Mutations in a minibinder against the PIDD1 ZU5 domain

The target was the ZU5 domain of human p53-induced death domain-containing protein 1 (PIDD1).

Target sequence: VSNACLVPPEGTLLCSSGHPGVKVIFPPGATEEPRRVSMQVVRMAGRELQALLGEPEAAVSPLLCLSQSGPPSFLQPVTVQLPLPSGITGLSLDRSRLHLLYWAPPAATWDDITAQVVLELTHLYARFQVTHFSWYWLWYTT

Starting binder sequence: QIEITARIPVIQFGLQRRASRSRKRQAFVNFIAYAKENGFGLDVLRTYMSPELLEIFDEALEQYDRENN

Modelled complex:
């Protein structure tokens, strides 16, 4: 399921009631000209995860794809919020087990970029800042 | 059909986690079974695969056909 908006130079918020906890916050100056952006959120049931990944020793967040018209990056950092992986809270998690995964086609592989961002955690959510849009996924090794 | 393309990033991650060619082939066999059970088309997956993965995928299709005929 997708959601889209036009991002003006003064900034905006992209979210959808269909995807609670997923937010993208564009600050003033993130773009010089209005730009279209979209998000696609993929949620998978455990049966589907098992079929695609085997029996993973992990809990996962929704998978988030962000895309945009125009240049590949934004002029200011954009804040992304994702719900924490299923069953995990920011108050009790082991941070060494939490990974932010990033995949930007045409790259060959997903990268663990956890050390490259500042993850702000609340009870239910993680927030981080990016300038390039791509695929994002939180993975908690259990 | 559009749901299967949204799963390609997860398939890519699952294959990345498997170290050996034979484990990758078996993962594809399992995925082919999943796709057939749910009525997903498989041809679109080819457009997202490297030449190395395409070889493994084709082997998995042949293996699946042998095991189910």

All structures and outcomes below were predicted by computation, and none was tested experimentally.

The first candidate changed binder arginine 7 to tyrosine, and predicted affinity for the target was maintained. In helix 1, Arg7 had lain against target Val42, Met44, Glu48 and Leu52, forming a salt bridge with Glu48. The variant could not be placed reliably, so its contacts offered no explanation. The starting design remained the parent sequence.

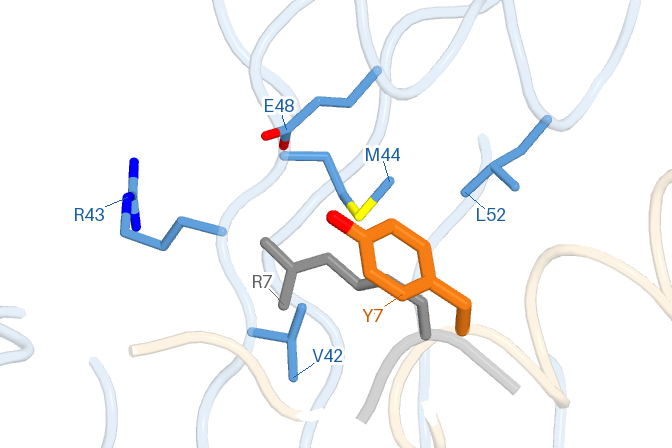
Arginine 7 to tyrosine, with the old side chain in gray, the new one in orange, and target Val42, Arg43, Met44, Glu48 and Leu52 in blue. These views use one predicted model apiece and draw its polar contacts as dashes; the text follows the consensus of the predictions, so the two can differ.

The valine 10 to isoleucine variant was predicted to bind about as strongly as the parent sequence. Val10, in helix 1, sat among the hydrophobic target residues Met44, Leu52, Leu53 and Trp137, and isoleucine also reached Leu63 and Trp110. Other contacts were gained, but losses, including binder Pro9's backbone hydrogen bond to target Trp110, may have offset them. The mutation was not kept.

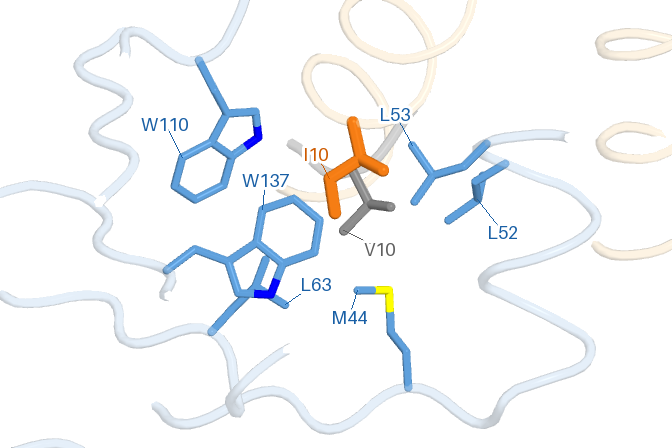
Valine 10 to isoleucine, with target Met44, Leu52, Leu53, Leu63, Trp110 and Trp137.

Against the target, arginine 18 to leucine made for an essentially unchanged binder in the model. This loop arginine had hydrogen-bonded to the backbone of target Leu53, which a leucine side chain cannot do. The bond may have contributed little, although the new pose was uncertain. Arg18 was retained.

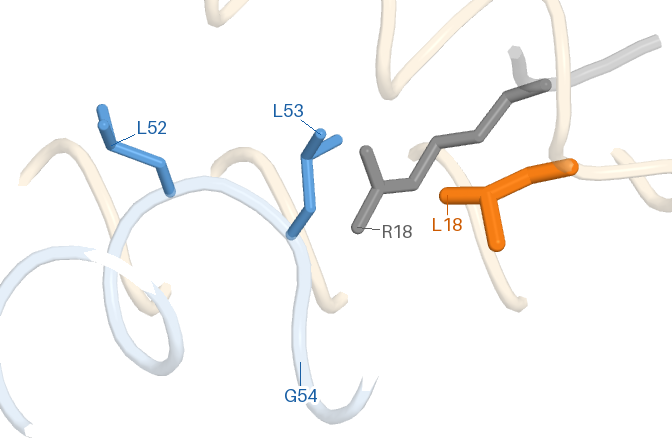
Arginine 18 to leucine, with target Leu52, Leu53 and Gly54.

When binder tyrosine 34 was changed to lysine, predicted binding went down. From helix 2, Tyr34 had hydrogen-bonded to target Glu48 and rested against Glu48 and Ala51. Lysine could in principle pair with that glutamate, but no dependable pose emerged, and a flexible charged chain may have been a poor substitute for the ring. The mutation was dropped.

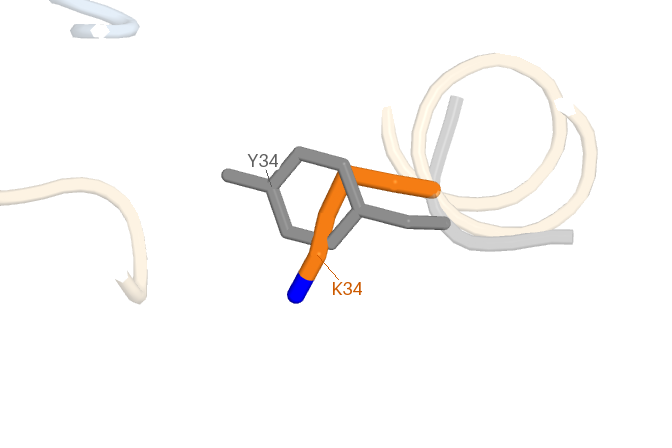
Tyrosine 34 to lysine, with the old binder overlaid on the new pose and no target residue near enough to draw.

The next candidate changed valine 10 to tryptophan, and computed affinity worsened. Its placement was unreliable, but the bulky indole plausibly overfilled the site among target Met44, Leu52, Leu53 and Trp137, which had accommodated both valine and isoleucine. The binder kept Val10.

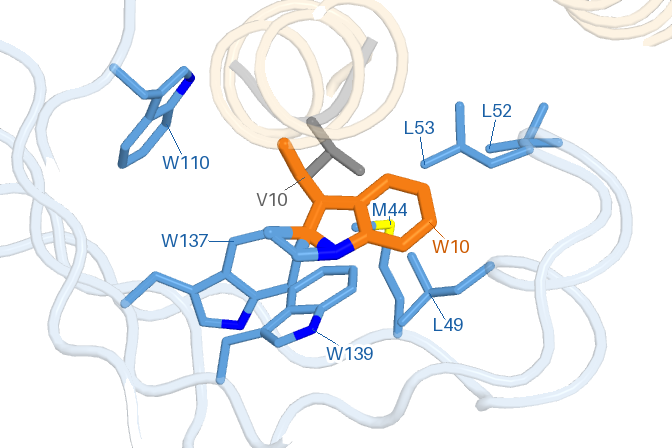
Valine 10 to tryptophan, with target Met44, Leu49, Leu52, Leu53, Trp110, Trp137 and Trp139.

The tyrosine 34 to glutamate variant was expected to bind less strongly. No trustworthy structure was obtained. Repulsion from target Glu48 was possible, but because both charges had fared poorly here, losing tyrosine's ring and hydroxyl was the simpler inference. The parent sequence stood.

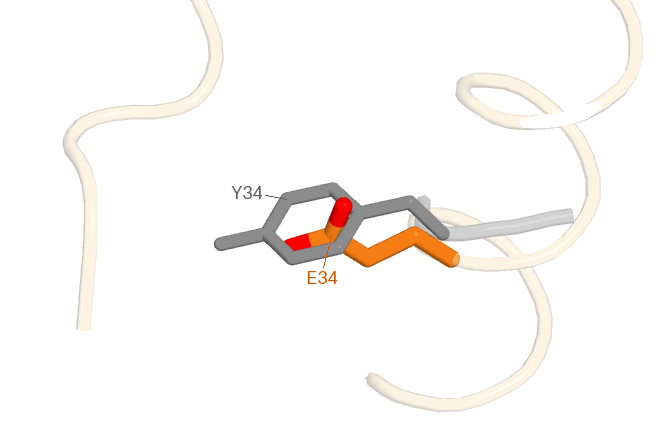
Tyrosine 34 to glutamate, with the old binder superimposed on the new pose and no target residue within drawing range.

Proline 9 to alanine made for a better predicted binder. Pro9, in helix 1, had touched target Leu63, Trp103 and Trp135, whereas alanine lay against Trp103 and Trp110 and preserved the backbone hydrogen bond to Trp110. Binder Ile2 gained contacts with target Gln40, Val42 and Cys65, while binder Tyr34 lost its hydrogen bond. Proline distorts helices and alanine favors them, so a more regular helix may have seated the binder's N-terminal end better. This candidate became the parent sequence.

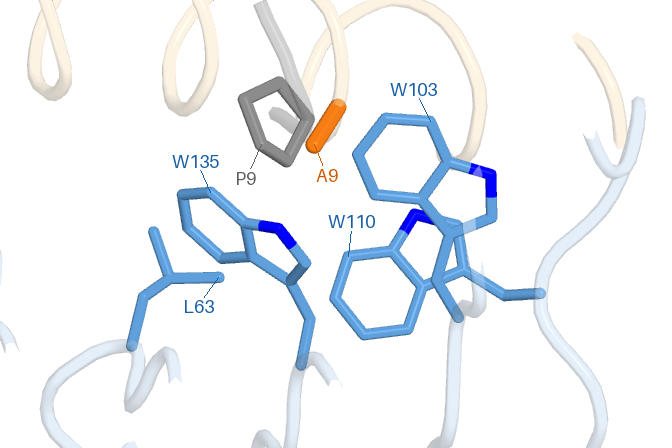
Proline 9 to alanine, with target Leu63, Trp103, Trp110 and Trp135.

With glutamine 12 changed to methionine, modelled binding rose sharply. This helix 1 position exchanged a hydrogen bond to the backbone of target Ala108 for packing against Trp103 and Ala108, suggesting that covering the indole with a nonpolar chain was worth more than the polar bond. Binder Tyr48 also reached target Trp103. Binder Tyr34 regained its bond to target Glu48 and shifted from Ala51 to Leu52, which binder Ile11 no longer touched. The mutation was carried forward.

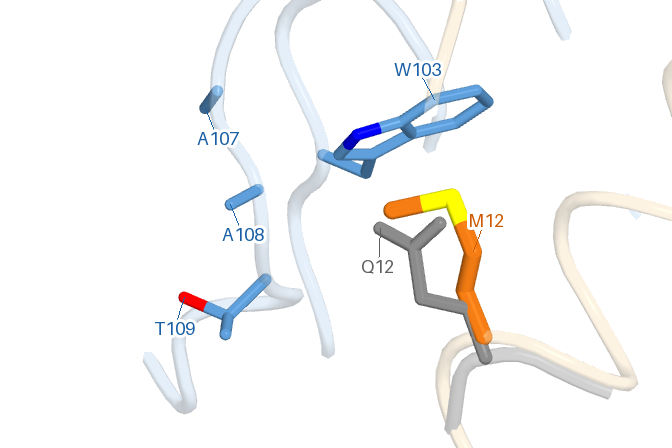
Glutamine 12 to methionine, with target Trp103, Ala107, Ala108 and Thr109.

One candidate combined threonine 5 to isoleucine, methionine 12 to leucine and leucine 45 to valine, and predicted affinity improved. Ile5, in helix 1, met target Trp103 and Trp135 as threonine had, but with a wholly nonpolar surface that may have suited the rings better. Leu12 kept contact with target Trp103 and gave up Ala108. Position 45, in helix 3, made no lasting target contact before or after. No single mutation could be credited, and all three entered the parent sequence.

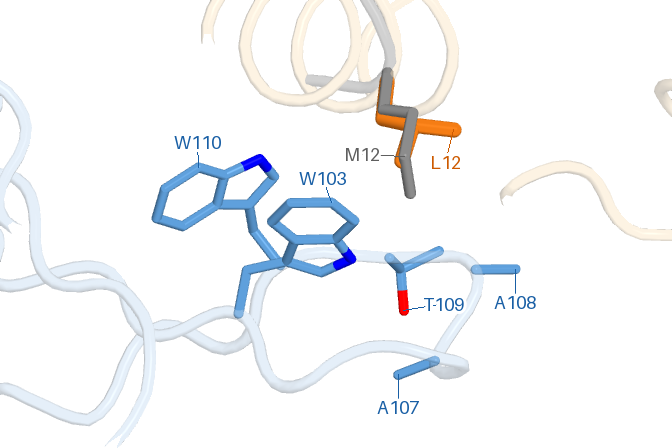
Methionine 12 to leucine, with target Trp103, Ala107, Ala108, Thr109 and Trp110.

The variant carrying alanine 9 to leucine, arginine 17 to tryptophan and tyrosine 48 to methionine was predicted to bind far less strongly. Leu9 kept alanine's contacts and added target Trp135. In helix 1, Trp17 lost arginine's contact with target Trp139, and in helix 3, Met48 held target Trp103 but lost Pro105. Binder Ile5 also left target Trp103, although binder Ile11 and Leu12 gained contacts. Crowding at position 9 or the lost packing could have been responsible, but the effects were not separable. All three were discarded.

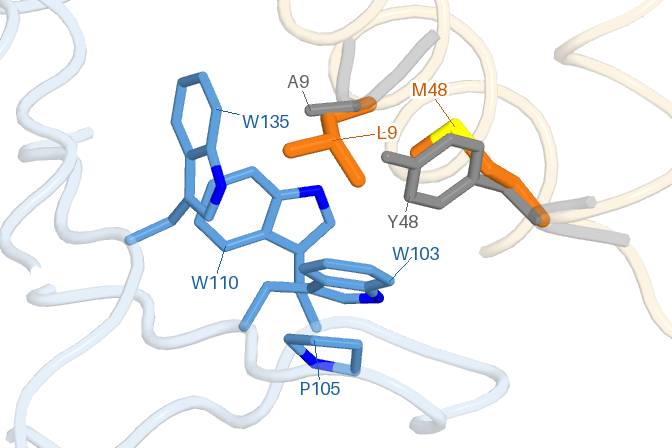
Alanine 9 to leucine and tyrosine 48 to methionine, with target Trp103, Pro105, Trp110 and Trp135.

Leucine 15 to isoleucine gave a binder of similar computed strength. Neither side chain at this helix 1 position engaged the target consistently, and a new salt bridge from binder Arg17 to target Glu57 brought no evident benefit. The parent sequence kept Leu15.

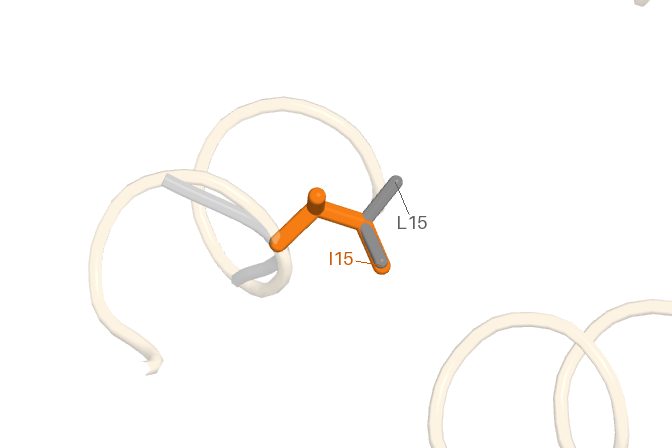
Leucine 15 to isoleucine, with no target residue close enough to show.

When arginine 7 was changed to histidine, predicted binding fell. The shorter, largely neutral side chain still touched target Met44 and Leu52 but formed no salt bridge with Glu48. Binder Val10 lost target Leu63, and binder Ile11 replaced Tyr34 against target Leu52. The contacts did not establish which change mattered, and the mutation was rejected.

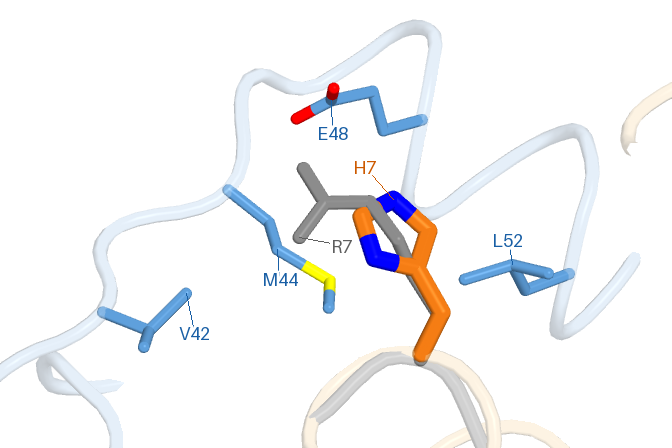
Arginine 7 to histidine, with target Val42, Met44, Glu48 and Leu52.

The arginine 7 to methionine variant was expected to bind about as strongly as the parent sequence. Methionine touched only target Leu52, so the salt bridge to Glu48 appeared dispensable. A long, flexible chain may have fitted better than histidine's ring, or shifts elsewhere, including a salt bridge from binder Arg17 to target Glu55, may have compensated. The binder retained Arg7.

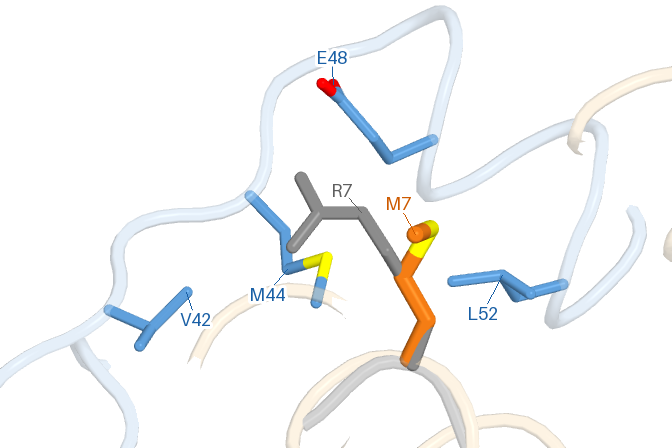
Arginine 7 to methionine, with target Val42, Met44, Glu48 and Leu52.

Another candidate changed glycine 14 to alanine, and modelled affinity held steady. Gly14, in helix 1, had only grazed target Leu53, and the added methyl group settled against it. Binder Val10 traded target Leu63 for Leu49, and binder Arg17 paired with target Glu55. The site apparently had room for a methyl without needing one, and the mutation was not adopted.

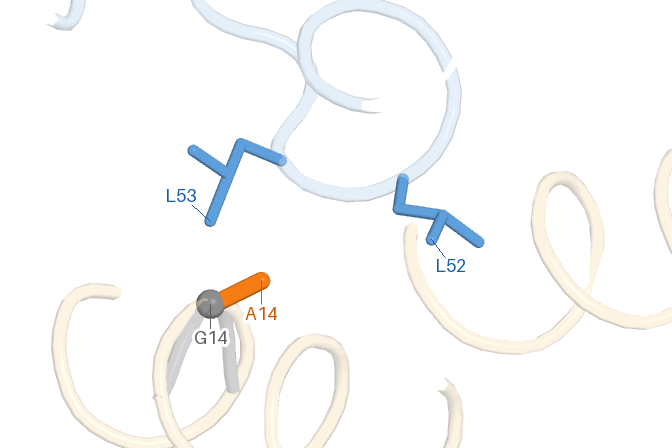
Glycine 14 to alanine, with target Leu52 and Leu53.

Arginine 7 to tyrosine, repeated on the current parent sequence, made for a worse predicted binder. Tyrosine lay against target Met44, Glu48 and Leu52, replacing the salt bridge with a hydrogen bond to Glu48. Binder Tyr34 lost its own bond to that glutamate, suggesting competition. Binder Val10 lost target Leu63, and binder Arg17 left target Trp139 for a salt bridge with Glu57. The mutation had been neutral in the starting design, so its cost seemed to depend on the surrounding sequence. It was not kept.

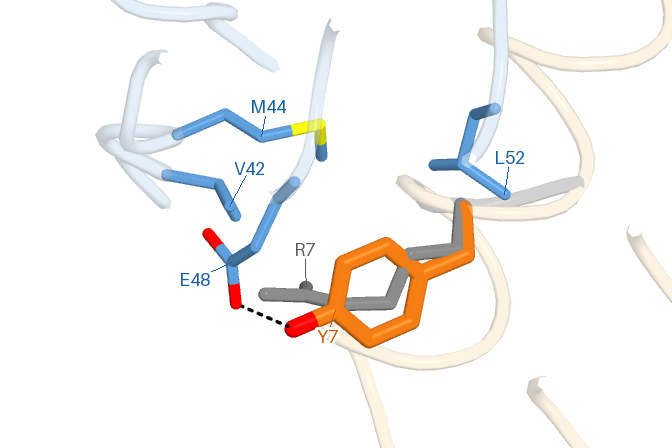
Arginine 7 to tyrosine, with target Val42, Met44, Glu48 and Leu52.

The best design carried threonine 5 to isoleucine, proline 9 to alanine, glutamine 12 to leucine and leucine 45 to valine, and was predicted to bind far better than the starting design.

Final sequence: QIEIIARIAVILFGLQRRASRSRKRQAFVNFIAYAKENGFGLDVVRTYMSPELLEIFDEALEQYDRENN

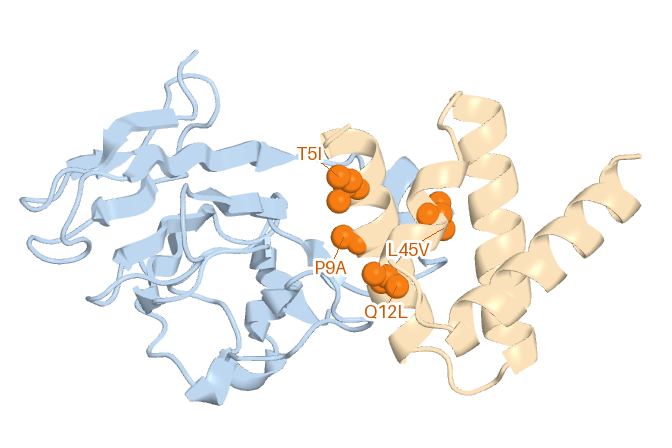
The final complex, with the target in pale blue, the binder in pale orange and side chains that differ from the start as orange spheres.

Overall, the predictions favored a binder whose first helix presented a largely nonpolar face to this tryptophan-rich target. Binder Ile2 and Ala6 covered target Val42 and Trp135, while binder Ile5, Ala9 and Leu12 joined Tyr48 around target Trp103. Binder Phe13 lay against target Leu101, Trp110, Trp137 and Trp139, and binder Gln16 hydrogen-bonded to the backbone of target Trp110, although neither position was varied.

The clearest predicted preferences in the binder were alanine over proline at position 9, a nonpolar chain such as methionine or leucine at 12, valine or isoleucine at 10, flexible arginine or methionine at 7, and tyrosine at 34. The predictions argued against tryptophan at 10, either charge at 34, rings at 7 in the improved binder, and the combination of Leu9, Trp17 and Met48.